# Reshaping a minibinder for a Rhodococcus anti-sigma factor antagonist

The target was an anti-sigma factor antagonist from Rhodococcus.

Target sequence: MTTEPSGRQFHAQVTRDGHVTILTVSGELDVSTVRNLADTARPVAESAEAGLVVDLSDVRFLASSAITELVRTHEHLPAAATMALVAVNNQVVLPIQLSGIDRVMSTFASIPAAVDYIRDRAQAARS

Starting binder: SEAREEFFERLEKFFAELFKAFEEEVEKRGATSSEELEKVKEEIIKKNEPDFDAFMKLFRKFFRQ

Backbone model:
């Protein structure tokens, strides 16, 4: 009899909206899952064009190790690219605000808002 | 590099201490409402602003030049 996977698993999907990459993540992001996050997010950030949206809307818990990994992932972006977060529930919004990383990567309530922000920054950089 | 890894180790410790400080203050006040939690959050952020600004200066020095 096989044991079912735990409900604390990490899941990730990558999609694109034009030149903006969207990494959608779910589960609990902590010391037990941060390596899986890193293994996905860092290469995705390196390949980004205008920017990267990390959609945390289905994340249930965001520990200090995972917040640190978001900063590490940001450092894998091309120099002109922008990283933005999508977060709606307090279990995620509160750690983002408390840590101050929202000063490094802007946080939005929806993917379309984050994508628009990245597009506006990319257009402004061309002036 | 060793300096970059030390930066991230110190950053993670700083984040962990912020979350611990928040939880301790919430418990101390018996804060339960959204308004009370928001006040504690804002106070912890303000108290640690100098340390966050110091990390941001190091971040810009080491990264994204």
């Amino acid at each position: 009899m096989t044991t079912e996977p735990s409900g604390r698993q990490f899941h990730a999907q990558v999609t694109r909206d034009g030149h903006v990459t969207i990494l959608t993540v779910s589960g609990e992001l902590d010391v037990s899952t941060v390596r899986n996050l890193a293994d996905t997010a860092r290469p995705v950030a390196e390949s980004a064009e205008a920017g990267l949206v990390v959609d945390l809307s289905d994340v249930r818990f965001l520990a200090s190790s995972a917040i640190t990994e978001l900063v590490r992932t940001h450092e894998h972006l091309p120099a002109a690219a922008t990283m933005a977060l999508v977060a709606v529930n307090n279990q995620v919004v509160l750690p983002i605000q408390l840590s101050g990383i929202d000063r490094v990567m802007s946080t939005f309530a929806s993917i379309p808002a984050a994508v628009d922000y990245i597009r506006d920054r990319a257009q402004a950089a061309r002036s | 590099s060793e300096a970059r890894e030390e930066f991230f180790e110190r950053l993670e410790k700083f984040f962990a201490e912020l979350f611990k400080a928040f939880e301790e203050e919430v418990e101390k006040r018996g804060a339960t409402s959204s308004e009370e939690l928001e006040k504690v959050k804002e106070e912890i952020i303000k108290k640690n602003e100098p340390d966050f600004d110091a990390f941001m200066k190091l971040f810009r020095k080491f990264f994204r030049q």

All the structures and binding effects described here came from calculation rather than experiment.

## Near the target's Gln97 and Arg103

The first candidate combined I45Q, E49V, M56T and R64G. In the starting binder, Ile45 rested on the target's Leu98, Glu49 formed a salt bridge with its Arg103, and Met56 lay against its Val104, while Arg64 had no lasting partner.

Predicted binding was reduced. Gln45 kept Leu98 and hydrogen-bonded to the backbone of the target's Gln97, but Val49 lost the salt bridge and Thr56 only grazed Arg103. Giving up both charge pairing and nonpolar contact probably outweighed the new bond.

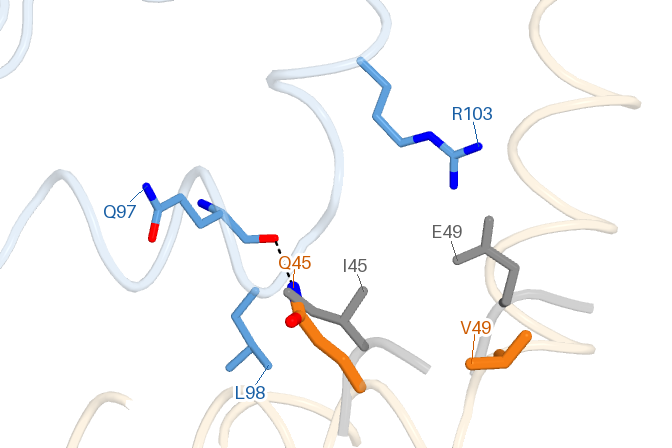
I45Q and E49V near the target's Gln97, Leu98 and Arg103, with old side chains in gray, new ones in orange and target residues in blue. Here and below, any dashes link polar atoms that lie close in one sampled model; the description keeps to bonds found in a majority of the models.

E38N changed a residue on the binder's second helix that made no consistent contact with the target. Predicted binding was essentially unchanged, so the starting design remained the baseline. Asn38 just reached the target's Gln97. The binder's Glu49 lost its salt bridge here too, which suggests that this pairing was dispensable.

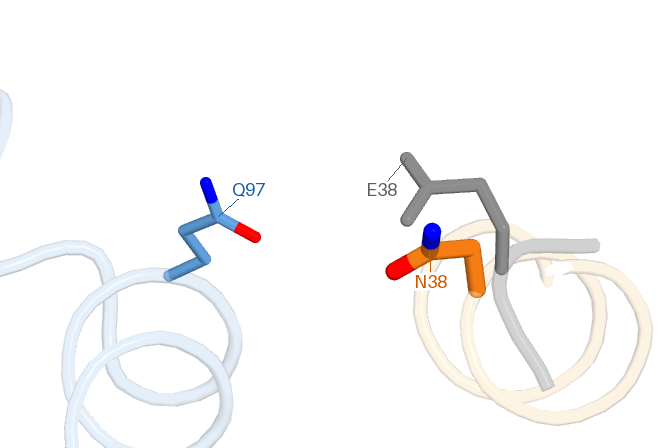
E38N beside the target's Gln97.

## The binder's first helix

Next came F8L, F22H, V40I and R64S. The binder's Phe8 had spread across the target's Thr68, Val71, Arg72 and Glu75, and Phe22 had covered its Leu94 and Leu98. Val40 and Arg64 lay outside the interface.

This candidate was a poorer predicted binder. Leu8 reached only Val71 and Arg72, while His22 set a more polar ring against the same leucines. Either could have weakened the nonpolar packing.

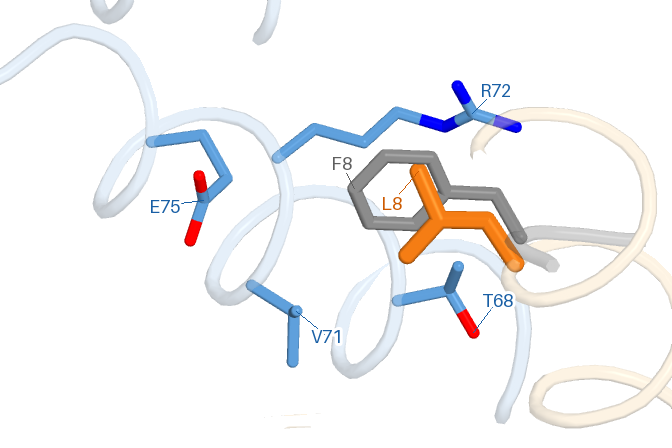
F8L against the target's Thr68, Val71, Arg72 and Glu75.

L11I rearranged the branching of a binder side chain that sat on the target's Val71. The calculation disfavored it. Ile11 kept Val71 and added the target's Thr68, so the contacts do not explain the result. Isoleucine branches close to the backbone and may have suited this helical position less well.

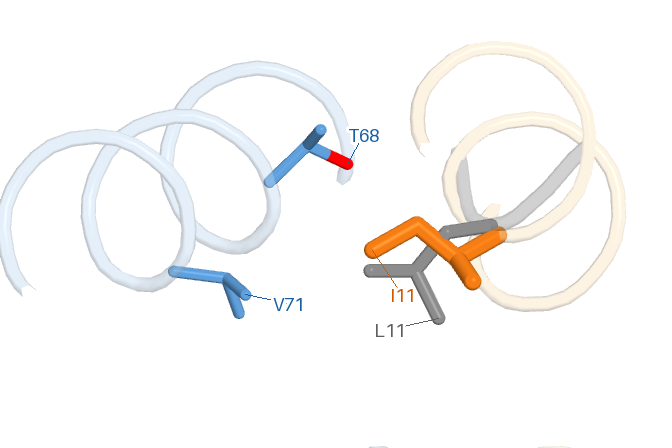
L11I with the target's Thr68 and Val71.

F15V shrank a binder residue that touched the target's Ser64, Ile67, Thr68, Ser99 and Ile101. The candidate was predicted to bind more tightly and became the baseline. Val15 retained Ser64, Ile67 and Ser99 while letting go of the others. The ring may have been too bulky for this spot, with a compact nonpolar group allowing the helix to settle more comfortably.

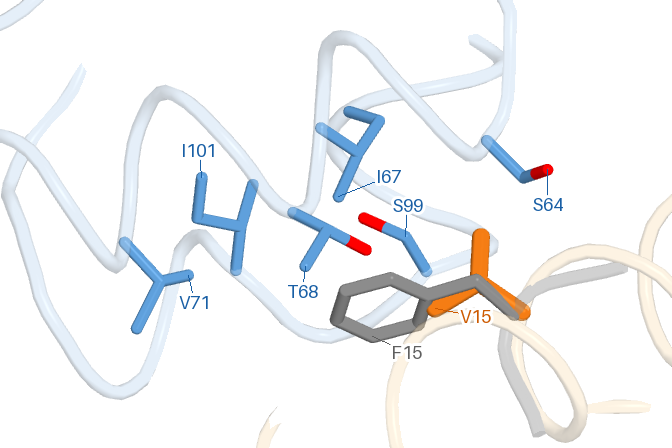
F15V among the target's Ser64, Ile67, Thr68, Val71, Ser99 and Ile101.

## Across both binder helices

F19E, I45V, F52Y and F63L were tried together. The binder's Phe19 had occupied a patch formed by the target's Ala63, Ser64, Ile67, Pro95, Leu98 and Ser99. Ile45 touched the target's Leu98, Phe52 its Ser99, Gly100 and Arg103, and Phe63 its Glu75.

The predicted effect was strongly negative. Glu19 only skimmed the patch, and the binder's Asp53 lost its salt bridge to Arg103, although Tyr52 gained a hydrogen bond to the Leu98 backbone. Placing a charge on a largely nonpolar surface is the likeliest cause, though it was not tested alone.

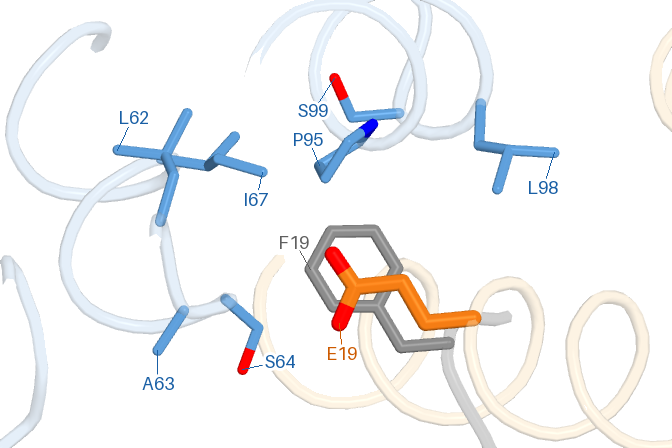
F19E at the target patch that includes Ser64, Ile67, Pro95 and Leu98.

Another candidate carried F8V, E12D, K41Q and E49R. In the baseline, Phe8 lay on the target's Thr68, Val71 and Arg72, and Glu12 on its Ser64, Ser65 and Thr68. Lys41 hydrogen-bonded to the target's Gln97 and touched its Leu98, while Glu49 paired with its Arg103.

Predicted binding fell sharply, and the binder could not be placed reliably enough to read new contacts. Losing the ring at position 8 and bringing a positive charge near Arg103 are both plausible causes.

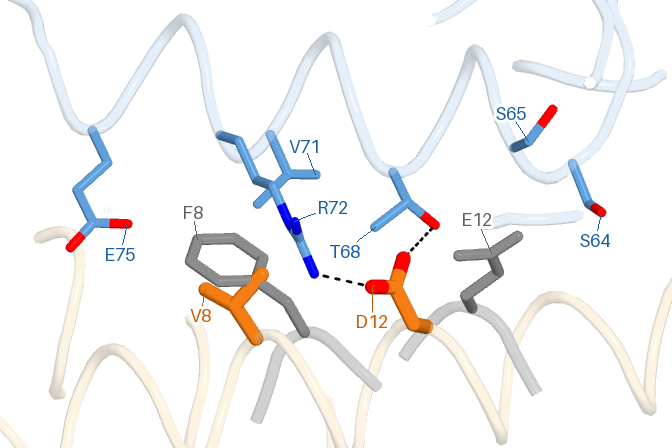
F8V and E12D near the target's Ser64, Ser65, Thr68, Val71 and Arg72.

On its own, I45V trimmed the binder residue resting on the target's Leu98. The calculation was about neutral, and the baseline stayed. Val45 only brushed the target's Gln97 and Leu98, but the binder's Leu37 and Lys41 picked up packing on the target's Leu94 and Gln97, respectively, perhaps compensating.

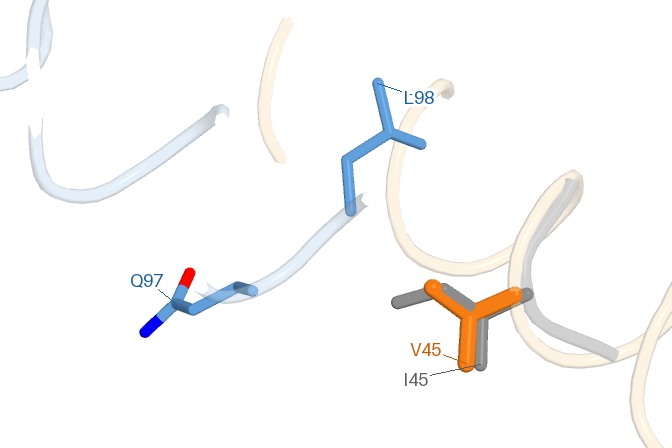
I45V next to the target's Gln97 and Leu98.

E5K, F19Y, E23Y and F59V followed. The binder's Glu5 had formed a salt bridge with the target's Arg72, Phe19 had filled the patch around its Ile67 and Leu98, and Phe59 had touched its Val71, His74 and Val104. Glu23 had no regular partner.

This was a much poorer predicted binder. Lys5 lost the bridge, and Val59 kept only Val104. Tyr19 hydrogen-bonded to the backbone of the target's Leu62 but left Ile67, Leu98 and Ser99, possibly because its hydroxyl repositioned the ring. With several losses at once, no single substitution can be blamed.

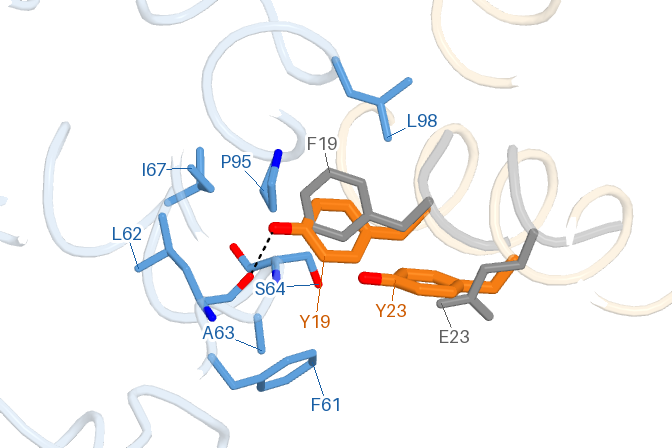
F19Y and E23Y near the target's Leu62, Ala63, Ser64, Ile67, Pro95 and Leu98.

## Around the target's Val71 and Arg72

F8T replaced the binder's ring over the target's Thr68, Val71 and Arg72 with a small polar group. The calculation strongly disfavored it. Thr8 still met Thr68 and Arg72, but neither it nor the binder's Leu11 held on to Val71. As a lone substitution, it suggests that position 8 needed a broad side chain to cover this part of the target helix.

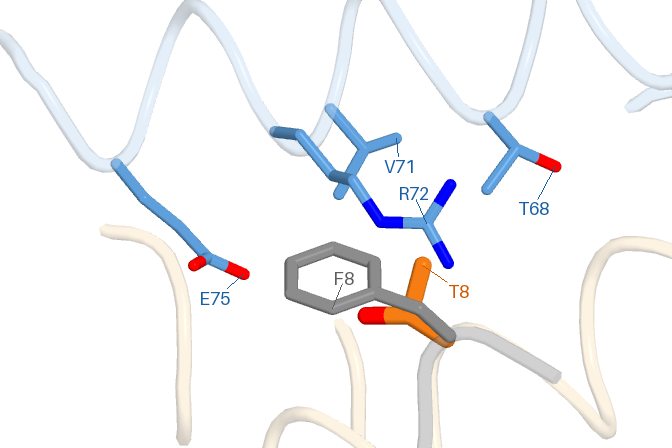
F8T facing the target's Thr68, Val71, Arg72 and Glu75.

The next candidate combined E23R, E49D, M56F and F59Y. The binder's Glu23 was free of the target, while Glu49 paired with the target's Arg103. Met56 touched the target's Arg103 and Val104, and Phe59 its Val71, His74 and Val104.

Predicted binding hardly moved, and none of these was kept. Asp49 preserved the salt bridge, Phe56 lay on the target's Gly100, Ile101 and Val104, and Tyr59 hydrogen-bonded to His74 and the backbones of the target's Val71 and Glu75. The extra bonds may only have repaid the cost of taking polar groups out of water.

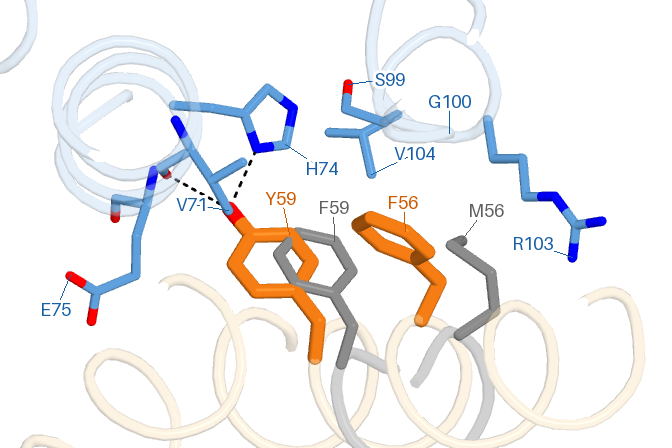
F59Y and M56F with the target's Val71, His74, Glu75, Gly100, Arg103 and Val104.

F8Y added a hydroxyl to the binder's ring on the target's Thr68, Val71 and Arg72. The predicted effect was negligible, so phenylalanine stayed. Tyr8 touched the same residues, consistent with the ring doing the work and the hydroxyl merely being tolerated.

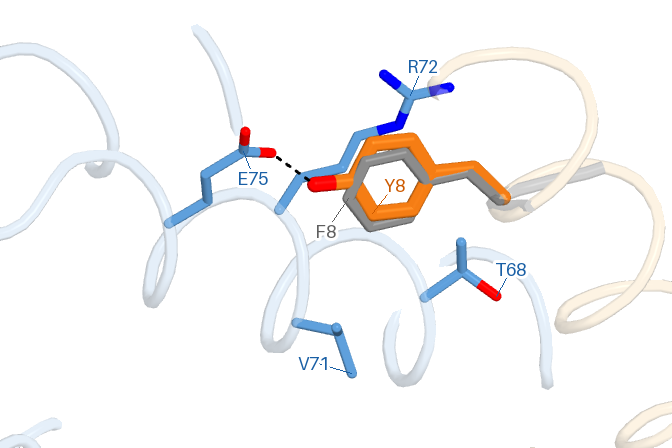
F8Y over the target's Thr68, Val71, Arg72 and Glu75.

M56L shortened the binder side chain lying against the target's Arg103 and Val104. The candidate was neither favored nor disfavored, and was not adopted. Leu56 made only light contact with both, hinting that close packing here contributed little.

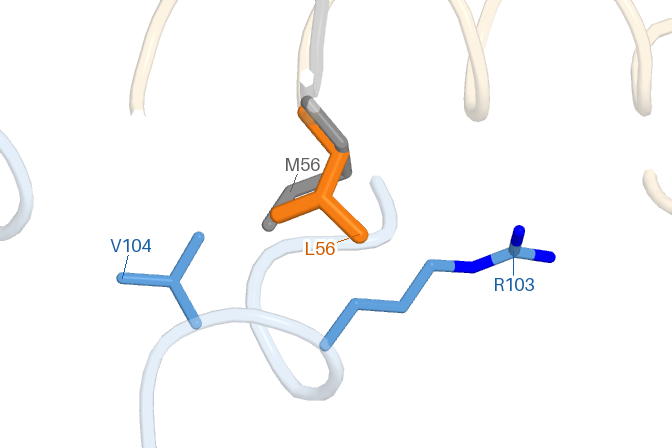
M56L beside the target's Arg103 and Val104.

R4H, E5Y, F8W and E12Q altered the start of the binder's first helix. Arg4 had grazed the target's Glu75, and Glu5 had paired with its Arg72. Phe8 covered the target's Thr68, Val71 and Arg72, while Glu12 touched its Ser64, Ser65 and Thr68.

The candidate was predicted to bind far more weakly, and no trustworthy arrangement of the complex emerged. Tryptophan may have been too large, or the lost salt bridge may have mattered, but these possibilities cannot be separated.

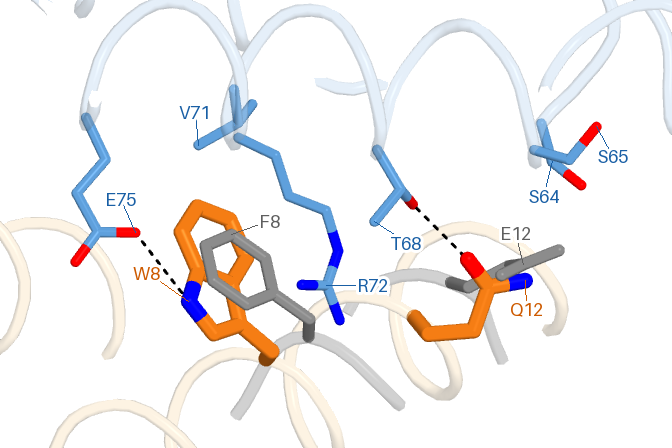
F8W and E12Q near the target's Ser64, Ser65, Thr68, Val71 and Arg72.

## From the target's Asn90 to its Val104

S34D, E38N, K41S and F59W spanned the binder's second helix. Ser34 and Glu38 had made no persistent contacts. Lys41 had hydrogen-bonded to the target's Gln97 and touched its Leu98, and Phe59 had rested on its Val71, His74 and Val104.

Predicted binding improved, and all four substitutions joined F15V in the baseline. Asp34 and Asn38 both hydrogen-bonded to the target's Asn90, and Ser41 met its Leu94. Trp59 lay against the target's His74, Glu75 and Val104 and hydrogen-bonded to Glu75, something phenylalanine's ring cannot do. Polar anchors at both ends of the helix may explain the gain, though E38N alone had been neutral and the others were never isolated.

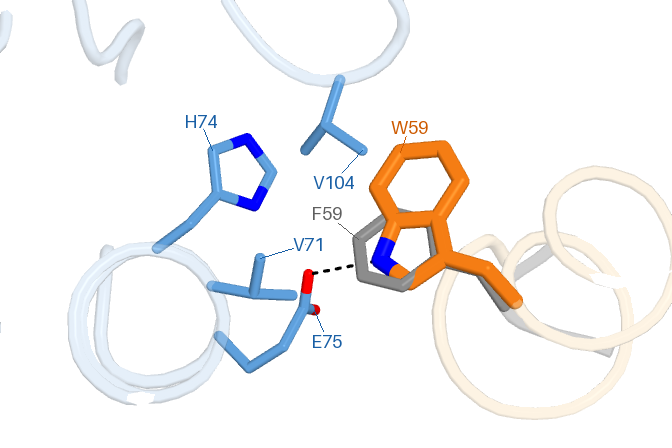
F59W among the target's Val71, His74, Glu75 and Val104.

E12S, A16H, F52S and F63N were made on this new baseline. The binder's Glu12 had touched the target's Ser65 and Thr68, and Ala16 had brushed its Ser64. Phe52 covered the target's Ser99, Gly100 and Arg103, and Phe63 leaned on its Glu75.

The calculation disfavored this set. Asn63 hydrogen-bonded to Glu75, but Ser12 kept only Thr68, Ser52 scarcely reached Arg103, and the binder's Glu49 lost its salt bridge. The smaller side chains probably left too much surface uncovered.

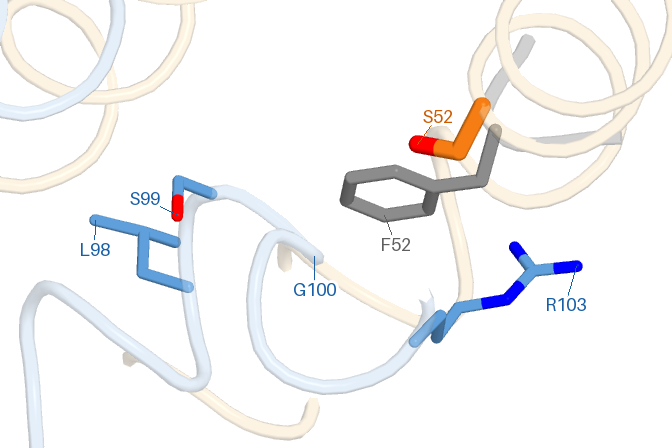
F52S near the target's Leu98, Ser99, Gly100 and Arg103.

V15F restored the original ring where the binder's valine touched the target's Ser64, Ile67 and Ser99. Predicted binding was reduced. Phe15 regained the target's Thr68 and Ile101 but left Ser64 and Ser99, while the binder's Phe8 came off Thr68 and its Phe19 came off Ser99. This supports the idea that a bulky residue here crowded its neighbors.

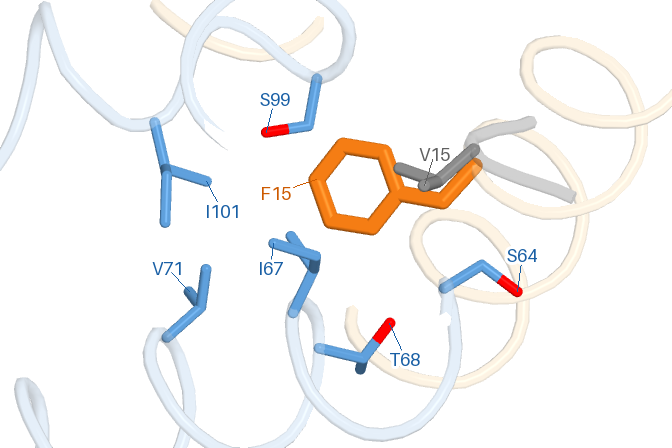
V15F among the target's Ser64, Ile67, Thr68, Val71, Ser99 and Ile101.

F52I put a branched nonpolar side chain in place of the binder's ring over the target's Ser99, Gly100 and Arg103. The predicted effect was negative. Ile52 touched only Arg103, and the binder's Asp53 lost its salt bridge to that residue. A flat ring probably covered the glycine's exposed backbone better than isoleucine could.

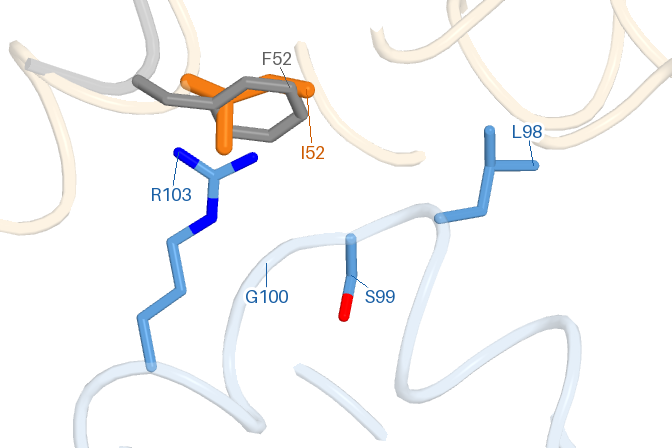
F52I facing the target's Leu98, Ser99, Gly100 and Arg103.

## What this target wants from a binder

The best design carried F15V, S34D, E38N, K41S and F59W. It was a better predicted binder than the starting design, with a confidently modelled interface.

Final binder: SEAREEFFERLEKFVAELFKAFEEEVEKRGATSDEELNKVSEEIIKKNEPDFDAFMKLWRKFFRQ

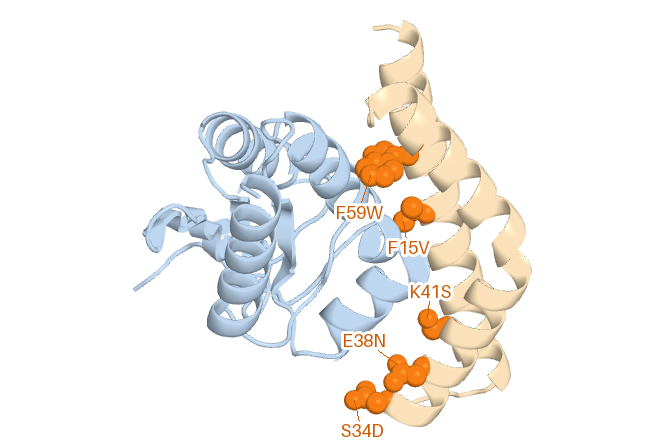
The whole final complex, with the target in pale blue, the binder in pale orange and side chains that differ from the start as orange spheres.

On the binder's first helix, the predictions favor phenylalanine or tyrosine at position 8, over the target's Thr68, Val71 and Arg72, leucine at 11 and a compact valine at 15. Phenylalanines at 19 and 22 covered the nonpolar surface around the target's Leu98, although they were only changed alongside other residues.

On the second helix, the predictions favor phenylalanine at 52, over the target's Gly100. They also favor, as a group, Asp34 and Asn38 reaching the target's Asn90, a small Ser41, and Trp59 bonding to its Glu75. Positions 45 and 56 tolerated modest nonpolar changes. The best design also kept acidic residues at 5, 49 and 53, opposite the target's Arg72 and Arg103.

The calculations argue against small side chains at 8 or 52, isoleucine at 11 and a bulky ring at 15. Less conclusively, they discourage polar groups at 19 and positive charges facing the target's arginines.